Designing a nanobody against a nucleotide pyrophosphohydrolase

A tryptophan, with its broad, flat indole ring, sits amid the mostly helical site considered here, among aliphatic side chains, glycines and many acidic residues. The target is a nucleotide pyrophosphohydrolase from Eubacteriales, possibly one domain of it, and the binder is a nanobody. Every structure and binding effect below is computed, not measured in a laboratory.

Target sequence: MDLNISRMIDMQRELQSIHPEWGGTPPERAQDQLLWAIGEMGEVIDIFKKRGVGQVMDDPTIRRHFIEELSDVQMYLYDIMLCLGITAEEYSEVHFLKHEKNMRRNYKRENEHMFDGKPTV

Starting nanobody: QVQLQESGGGLVQPGGSLRLSCAASGSIRSFSLMGWYRQPPGKQREWVATITKQGFIFYADSVKGRFAISRDNAKNTVYLQMNDLKPEDTAVYYCNAFRRRRLSWGQGTQVTVSS

Modelled complex:
Amino acid sequence: MDLNISRMIDMQRELQSIHPEWGGTPPERAQDQLLWAIGEMGEVIDIFKKRGVGQVMDDPTIRRHFIEELSDVQMYLYDIMLCLGITAEEYSEVHFLKHEKNMRRNYKRENEHMFDGKPTV
Amino acid sequence: QVQLQESGGGLVQPGGSLRLSCAASGSIRSFSLMGWYRQPPGKQREWVATITKQGFIFYADSVKGRFAISRDNAKNTVYLQMNDLKPEDTAVYYCNAFRRRRLSWGQGTQVTVSS
């Protein structure tokens, strides 16, 4: 199953609705949600420090736990969008335009590096 | 259920220093975040500083360079060293701790910066 952004945001809204003790998603909670996402990224860092990339790639139990932590990070990002009233459509439009801008910018930067003699990686 | 208790508040002159402590009733090693907030008189609670379990630190612009957050896992305590205190730092200071959508708050300690 491949979930789209709209479905994942709806699932997050549903999860929030059954956990009123979390304080909901009013706009003033957006900064807290971001701090919590940063904390969860720290949990991801700890898995790499304890297990290394190799175990995350090769051990199914460690790999599942790693993906669960990534999913938690993503859920906090969706909670920020809920706090600020950012819809899947609005996010998708901005994401698409940003991607197209980046594709043109990356071309320009690569060409500039080639002509100024600096190595590219 | 971890309980948090702040201490170290008081009356201090401008330019002075205070060190706040936040003692936990249990281990703080499992909290993904711990931090400090403050509520100035007649205003909403505002964020001051956060430290992650891994030691990443973030400050509000108003305190950056004057305040330092740290943690001592062996003592189950988080600290806020406050230097070069200003009248606008006057507030009730709260510590908090966060793990897995659960947020714990202390009861607060009063800091008053006045001549």
């Amino acid at each position: 199953m491949d979930l789209n952004i709209s479905r994942m945001i709806d699932m997050q809204r549903e999860l929030q609705s059954i956990h009123p003790e979390w304080g909901g998603t009013p706009p003033e909670r957006a900064q807290d949600q971001l701090l919590w996402a940063i904390g969860e990224m720290g949990e991801v860092i700890d898995i790499f420090k304890k297990r290394g990339v190799g175990q995350v790639m090769d051990d199914p139990t460690i790999r599942r736990h790693f993906i669960e932590e990534l999913s938690d990070v993503q859920m906090y990002l969706y909670d920020i969008m809920l706090c600020l009233g950012i819809t899947a459509e609005e996010y998708s439009e901005v994401h698409f335009l940003k991607h197209e801008k980046n594709m043109r910018r990356n071309y320009k930067r690569e060409n500039e590096h080639m002509f100024d003699g600096k190595p590219t990686v | 259920q971890v309980q948090l208790q702040e201490s170290g508040g008081g009356l201090v002159q401008p330019g002075g220093s205070l060190r706040l402590s936040c003692a936990a009733s249990g281990s703080i090693r499992s909290f993904s975040l711990m931090g400090w907030y403050r509520q100035p008189p007649g205003k909403q609670r505002e964020w001051v500083a956060t430290i992650t379990k891994q030691g990443f630190i973030f400050y509000a612009d108003s305190v950056k360079g004057r305040f330092a957050i740290s943690r001592d896992n062996a003592k189950n305590t988080v600290y806020l060293q406050m230097n070069d205190l200003k009248p606008e730092d006057t507030a009730v200071y709260y510590c908090n701790a966060f793990r897995r959508r659960r947020l714990s708050w202390g009861q607060g300690t009063q800091v008053t910066v006045s001549s």

Numbering runs sequentially along each chain and follows no antibody scheme. Each round makes mutations in the template, the best nanobody so far, and compares the variant with it.

Round 1. Problem: Would I regret ordering leucine 33 to proline, phenylalanine 58 to histidine, phenylalanine 98 to isoleucine and arginine 101 to tyrosine? Solution: Probably; predicted binding gets far worse. The template's Leu33 rests on the target's Leu35, Trp36 and Gly39, its Phe58 and Phe98 make hydrophobic contacts, and its Arg101 pairs with the target's Asp79. The variant cannot be placed reliably, so no single mutation can be blamed.

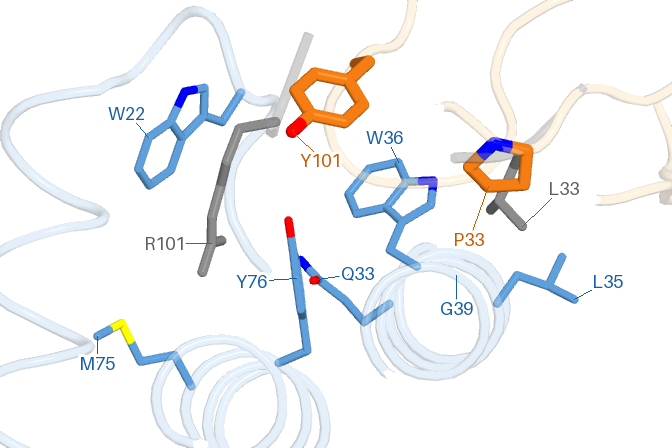
Arginine 101 to tyrosine and leucine 33 to proline, overlaid on the template's pose near target Trp22, Leu35 and Trp36, with old side chains gray, new ones orange and target residues blue. Only one of the repeated predictions is pictured each time, with dashes for its possible hydrogen bonds; only those that persist from model to model count as bonds in the text.

Round 2. Problem: Is the variant with glutamine 54 to histidine, phenylalanine 98 to tyrosine and arginine 100 to glycine worse at binding than the template? Solution: Yes, it is predicted to be far worse. The template's Gln54, in CDR2, hydrogen-bonds to the target's Asp46 and Gly42 backbone, while its Arg100 only grazes the surface. No dependable pose shows what the replacements do.

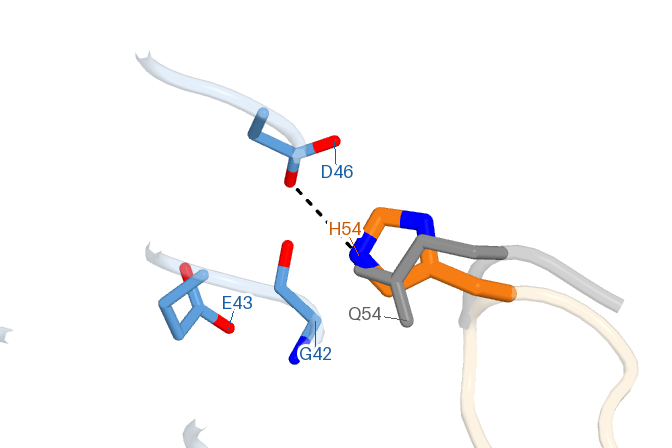
Glutamine 54 to histidine, with target Gly42, Glu43 and Asp46.

Round 3. Problem: How is binding affected by leucine 33 to methionine, threonine 50 to aspartate, phenylalanine 98 to leucine and arginine 101 to isoleucine? Solution: Very negatively, by prediction, and the pose is uncertain. Isoleucine cannot keep the salt bridge to the target's Asp79, and aspartate may be unwelcome where threonine brushed the target's nonpolar Leu35.

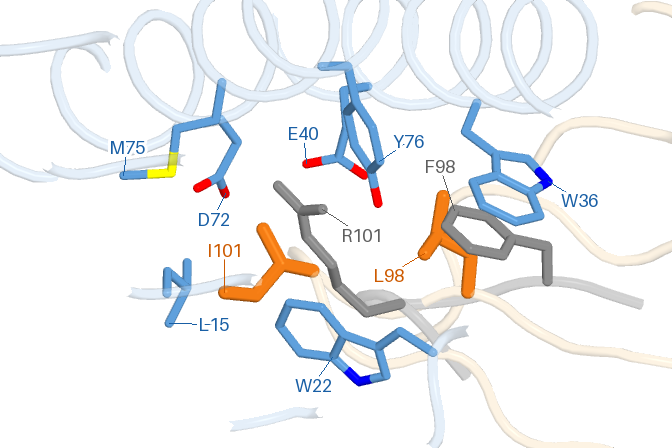
Arginine 101 to isoleucine and phenylalanine 98 to leucine, with target Trp22, Trp36 and Tyr76.

Round 4. Problem: Rate serine 32 to glutamine: helps, hurts or neutral? Solution: It helps predicted binding. Serine at this CDR1 position touches only the target's Gly39. Glutamine keeps that contact, reaches Glu43 and hydrogen-bonds to Glu40. Its longer reach toward these acids probably explains the gain, although the binder's Phe98 loses touch with the target's Tyr76. This variant becomes the template.

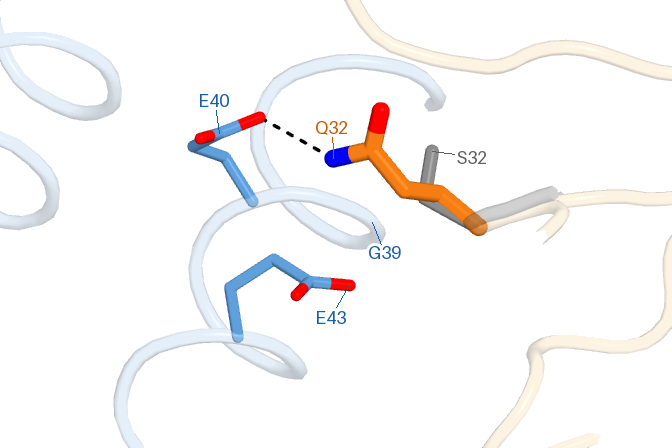
Serine 32 to glutamine, with target Gly39, Glu40 and Glu43.

Round 5. Problem: Could you advise whether leucine 33 to methionine, lysine 53 to arginine and arginine 101 to glycine weaken or strengthen the binder's grip? Solution: They greatly weaken the predicted grip. No trustworthy pose emerges. Arginine preserves the charge with which the binder's Lys53 engages the target's Glu43 and Asp46, but glycine removes the whole side chain lying against the target's Trp22 and Tyr76, a plausible cost.

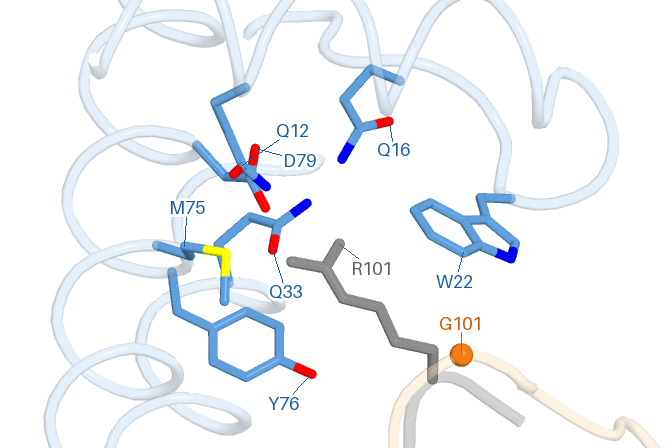
Arginine 101 to glycine, with target Trp22, Tyr76 and Asp79.

Round 6. Problem: Do glutamine 32 to histidine, glutamine 54 to asparagine, arginine 101 to phenylalanine and leucine 103 to tryptophan strengthen or weaken the complex? Solution: They weaken the modelled complex greatly. Side chains that bond to the target's Glu40, Asp46 and Asp79 all change, and a bulky ring replaces a leucine skimming the target's Trp36. Without a credible pose, the cause stays open.

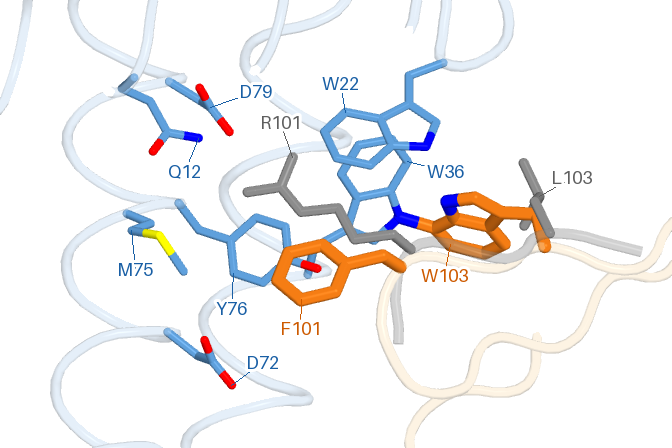
Arginine 101 to phenylalanine and leucine 103 to tryptophan, with target Trp22, Trp36 and Asp79.

Round 7. Problem: Would I regret ordering threonine 52 to leucine, glutamine 54 to leucine and phenylalanine 56 to valine? Solution: Probably; predicted binding falls sharply. The binder's Leu52 settles against the target's Ile38, but its Leu54 cannot form glutamine's hydrogen bonds, and its Val56 gives up phenylalanine's contact with the target's Ile45. The binder's Lys53 also loses its bridge to the target's Asp46. New nonpolar contact apparently cannot repay these losses.

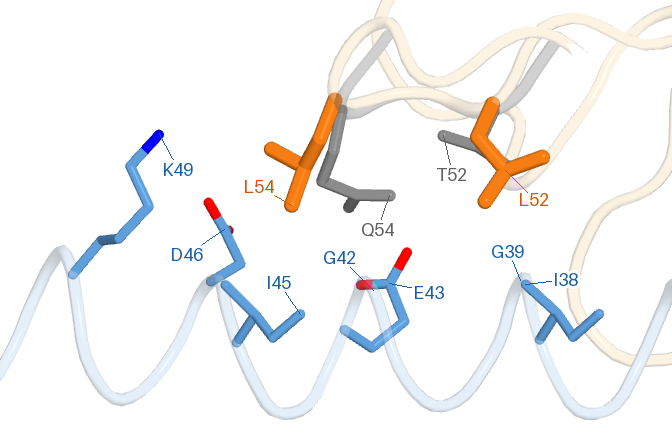
Glutamine 54 to leucine and threonine 52 to leucine, with target Ile38, Gly42, Ile45 and Asp46.

Round 8. Problem: Is the phenylalanine 98 to leucine variant worse at binding than the template? Solution: Yes, it is predicted to be worse. Both side chains at this CDR3 position lie against the target's Trp36, so the contacts alone do not explain the drop. Short, branched leucine may fit the indole less well.

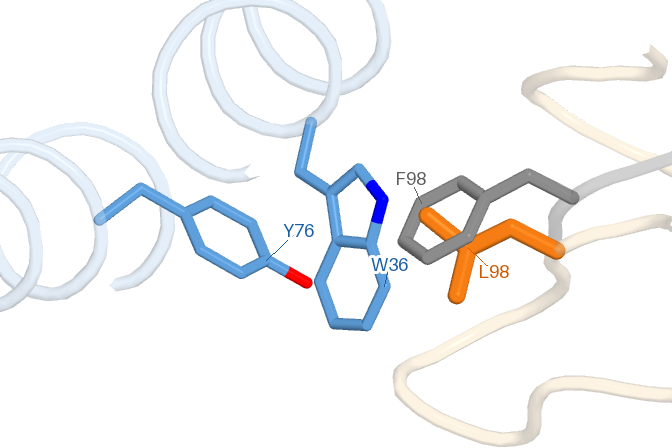
Phenylalanine 98 to leucine, with target Trp36 and Tyr76.

Round 9. Problem: How is binding affected by methionine 34 to leucine, phenylalanine 58 to leucine and phenylalanine 98 to methionine? Solution: Hardly at all, by prediction, so the template stays. The binder's position 34 makes no lasting contact either way, and its Leu58 only brushes the target's Leu35 and Ile38. The binder's Met98 stays against the target's Trp36, perhaps because a flexible, sulfur-containing chain adapts to the ring better than leucine does.

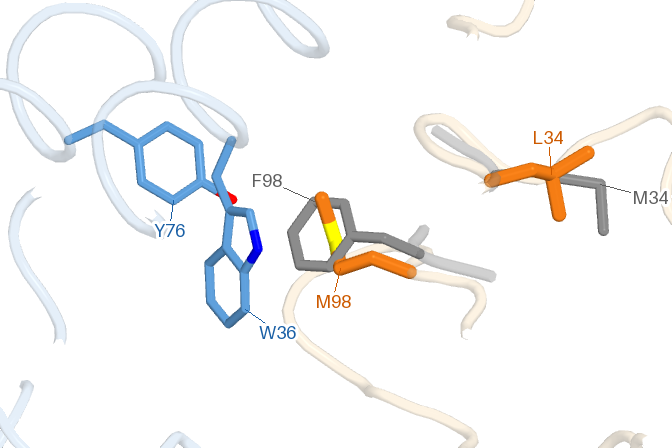
Phenylalanine 98 to methionine and methionine 34 to leucine, with target Trp36 and Tyr76.

Round 10. Problem: Rate phenylalanine 58 to leucine alone: helps, hurts or neutral? Solution: Neutral in the prediction, and the template is unchanged. Firm contact with the target's Ile38 gives way to a light touch on Leu35 and Ile38, suggesting that this CDR2 position needs no aromatic ring.

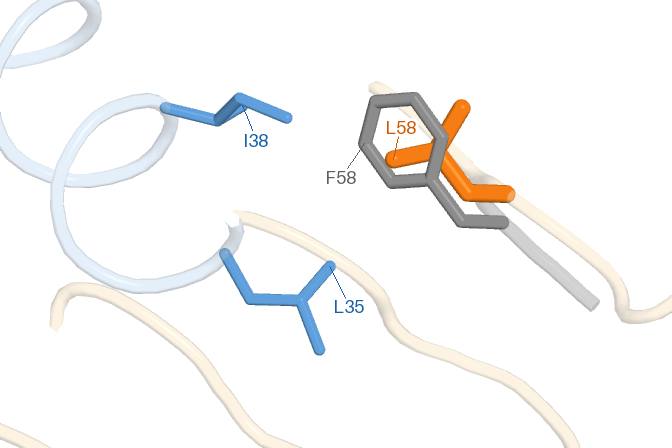
Phenylalanine 58 to leucine, with target Leu35 and Ile38.

Round 11. Problem: Could you advise whether leucine 33 to methionine, lysine 53 to tyrosine and phenylalanine 98 to methionine weaken or strengthen the grip? Solution: They greatly weaken the predicted grip, and the binder's placement is unresolved. Methionine 98 was tolerated in round 9, which points toward the other mutations. Tyrosine, in particular, lacks the charge to pair with the target's Glu43 and Asp46.

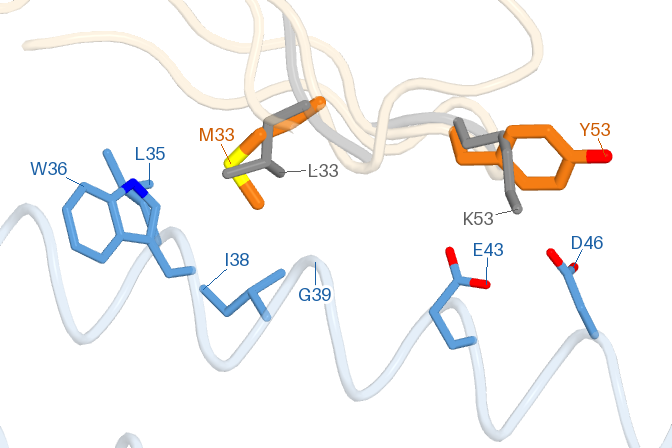
Leucine 33 to methionine and lysine 53 to tyrosine, overlaid on the template's pose near target Leu35, Trp36, Glu43 and Asp46.

Round 12. Problem: Do isoleucine 57 to leucine, phenylalanine 58 to leucine and leucine 103 to glutamine strengthen or weaken the complex? Solution: They strengthen the modelled complex. The binder's Gln103 lies against the target's Trp36, which leucine only skimmed. Its Leu58 keeps contact with the target's Ile38, and position 57 remains outside the interface. Leucine 58 was neutral alone, so Gln103 is a plausible contributor, though it is not isolated. All three mutations enter the template.

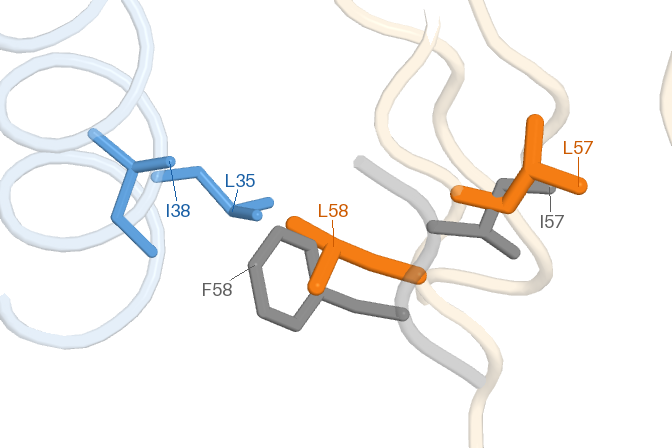
Phenylalanine 58 to leucine and isoleucine 57 to leucine, with target Leu35 and Ile38.

Round 13. Problem: Would I regret ordering serine 30 to arginine, threonine 50 to alanine, phenylalanine 56 to leucine and phenylalanine 98 to methionine? Solution: No, predicted binding improves. The binder's Arg30 and Ala50 make no lasting contact, its Leu56 leaves the target's Ile45 to graze Ile38, and its Met98 stays on the target's Trp36. The binder's Leu33 loses some contacts, but framework Tyr37 gains a hydrogen bond to the target's Asp32, and framework Trp47 meets the target's Gln31. A shift in seating may explain the gain. All four mutations carry forward.

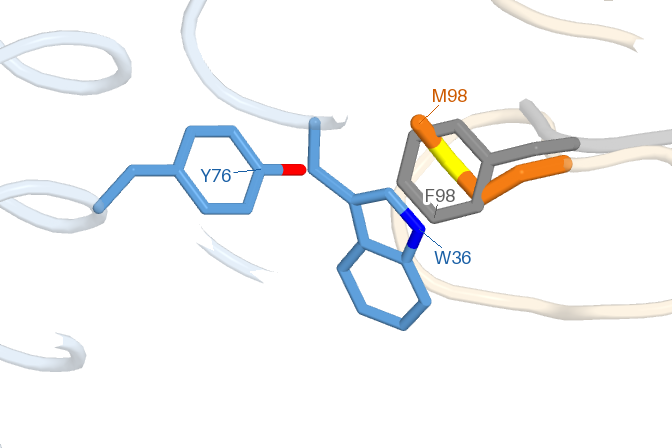
Phenylalanine 98 to methionine, with target Trp36 and Tyr76.

Round 14. Problem: Is the variant with glutamine 32 to arginine, lysine 53 to glutamate and arginine 101 to tryptophan worse at binding than the template? Solution: Yes, it is predicted to be far worse. The binder's Arg32 gains salt bridges to the target's Glu40, Glu43 and Glu69, and its Trp101 keeps arginine's aromatic neighbors, with a hydrogen bond replacing the bridge to the target's Asp79. However, the binder's Glu53 puts negative charge beside the target's Glu43 and Asp46. Turning attraction into repulsion is the likeliest cost.

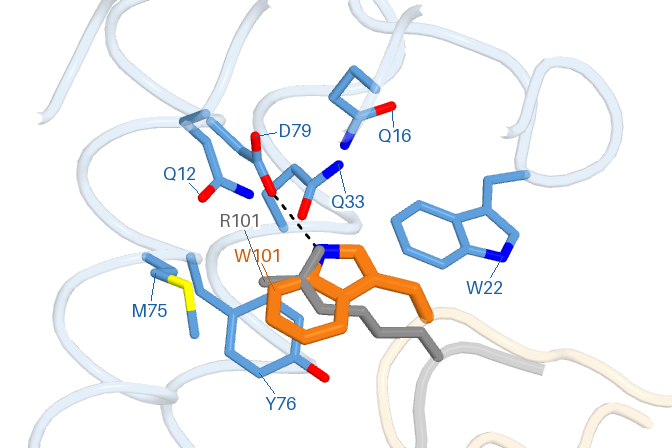
Arginine 101 to tryptophan, with target Trp22, Met75, Tyr76 and Asp79.

Round 15. Problem: How is binding affected by methionine 98 to phenylalanine, arginine 100 to lysine and glutamine 103 to phenylalanine? Solution: Negatively, by prediction. Both new rings meet the target's Trp36, and lysine gains bridges to the target's Glu40 and Glu69. Meanwhile, the binder's Arg101 loses the target's Trp36, and its Tyr37 sits less closely against the target's Asp32. The rings may crowd the site, but the contacts give no clear explanation.

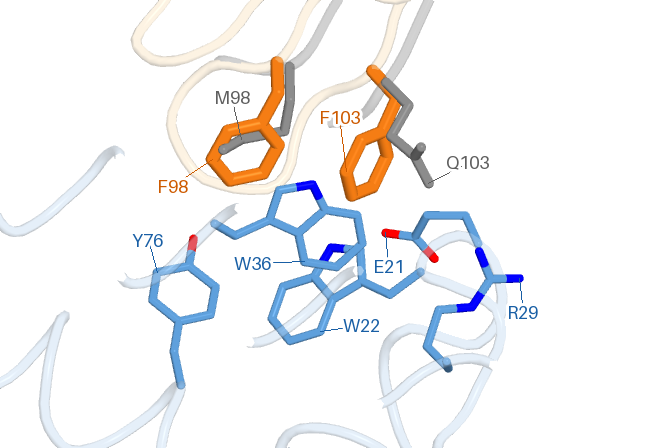
Glutamine 103 to phenylalanine and methionine 98 to phenylalanine, with target Trp22, Trp36 and Tyr76.

Round 16. Problem: Rate glutamine 54 to methionine, leucine 58 to phenylalanine and arginine 101 to tyrosine: helps, hurts or neutral? Solution: The set badly hurts predicted binding. The binder's Phe58 still meets the target's Ile38, and its Tyr101 trades a salt bridge for hydrogen bonds to the target's Gln12 and Asp79. Methionine stays against the target's Gly42 and Asp46 but forfeits glutamine's hydrogen bonds, a likely source of the loss.

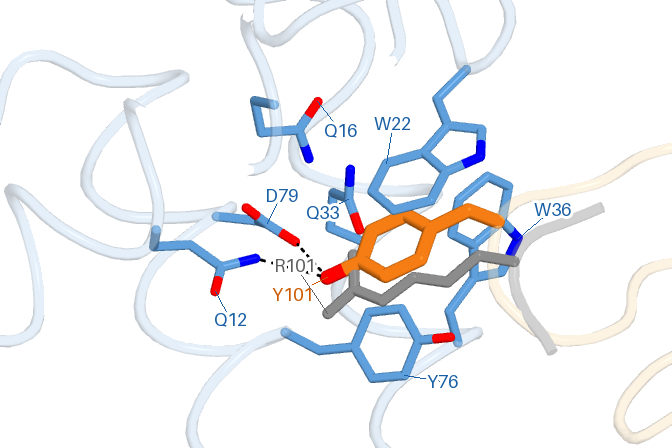
Arginine 101 to tyrosine, with target Gln12, Trp22, Tyr76 and Asp79.

Round 17. Problem: Could you advise whether glutamine 54 to histidine, leucine 56 to tryptophan and arginine 101 to methionine weaken or strengthen the grip? Solution: They greatly weaken the predicted grip. Histidine preserves glutamine's hydrogen bonds, and tryptophan rests on the target's Ile38 and Ile45. Methionine remains against the target's Trp22 and Tyr76 but loses Trp36 and offers Asp79 no partner. That missing polar interaction may matter, though no mutation is isolated.

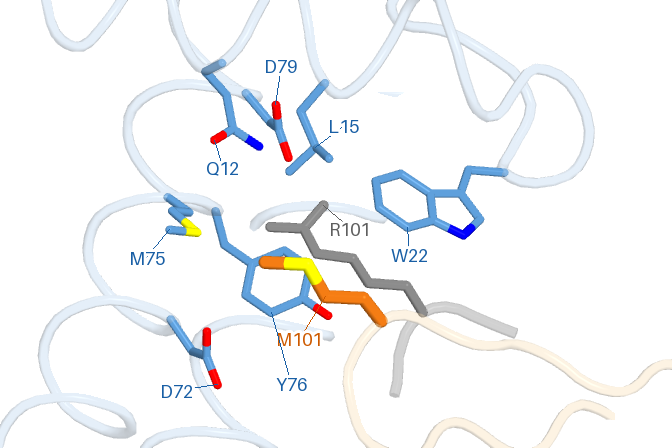
Arginine 101 to methionine, with target Trp22, Met75, Tyr76 and Asp79.

Round 18. Problem: Do lysine 53 to arginine, arginine 100 to lysine and arginine 101 to tyrosine strengthen or weaken the complex? Solution: Neither; predicted binding is about the same, so the template stays. The binder's Arg53 keeps the bridges to the target's Glu43 and Asp46, and its Lys100 gains bridges to the target's Glu40, Glu69 and Asp72. Tyrosine again hydrogen-bonds to the target's Gln12 and Asp79. Its tolerance here casts more suspicion on methionine 54 in round 16, although the other mutations could be masking a cost.

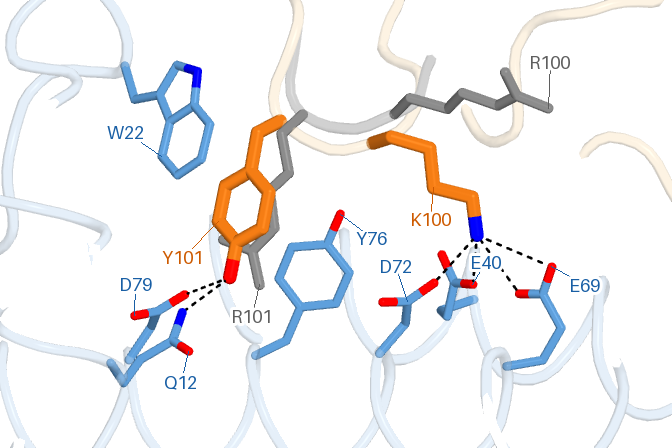
Arginine 101 to tyrosine and arginine 100 to lysine, with target Glu40, Glu69, Asp72 and Asp79.

The best design is the round 13 variant, which also carries the mutations of rounds 4 and 12. It is predicted to bind far better than the starting nanobody, with moderate confidence in the modelled interface.

Final nanobody: QVQLQESGGGLVQPGGSLRLSCAASGSIRRFQLMGWYRQPPGKQREWVAAITKQGLLLYADSVKGRFAISRDNAKNTVYLQMNDLKPEDTAVYYCNAMRRRRQSWGQGTQVTVSS

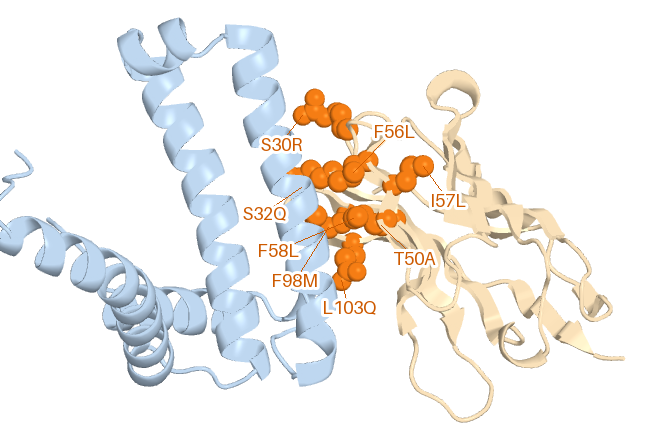
The whole final complex, with the target pale blue, the binder pale orange and side chains that differ from the start as orange spheres.

The predictions favor polar partners for this target's acids. That means glutamine at binder position 32 for the target's Glu40, a positive side chain at 53 for its Glu43 and Asp46, and glutamine at 54 for its Asp46 and Gly42 backbone. At binder position 101, they favor a side chain that both lies against the target's Trp22, Trp36 and Tyr76 and bonds to its Asp79: arginine, or possibly tyrosine. The binder's Arg102 also bridges to the target's Glu21, though it is never varied.

Around the target's Trp36, the predictions favor methionine or phenylalanine at binder position 98, and the best design has glutamine at 103. The binder's Leu33, Trp47 and Leu58 cover the target's Leu35 and Ile38, while its Tyr37 bonds to the target's Asp32.

The predictions disfavor leucine at binder position 98. On the weaker evidence of combined mutations, they also disfavor replacing Leu33, an acid at 53, nonpolar side chains at 54, and anything at 101 that cannot bond to the target's Asp79. Extra salt bridges or larger rings do not by themselves assure better predicted binding.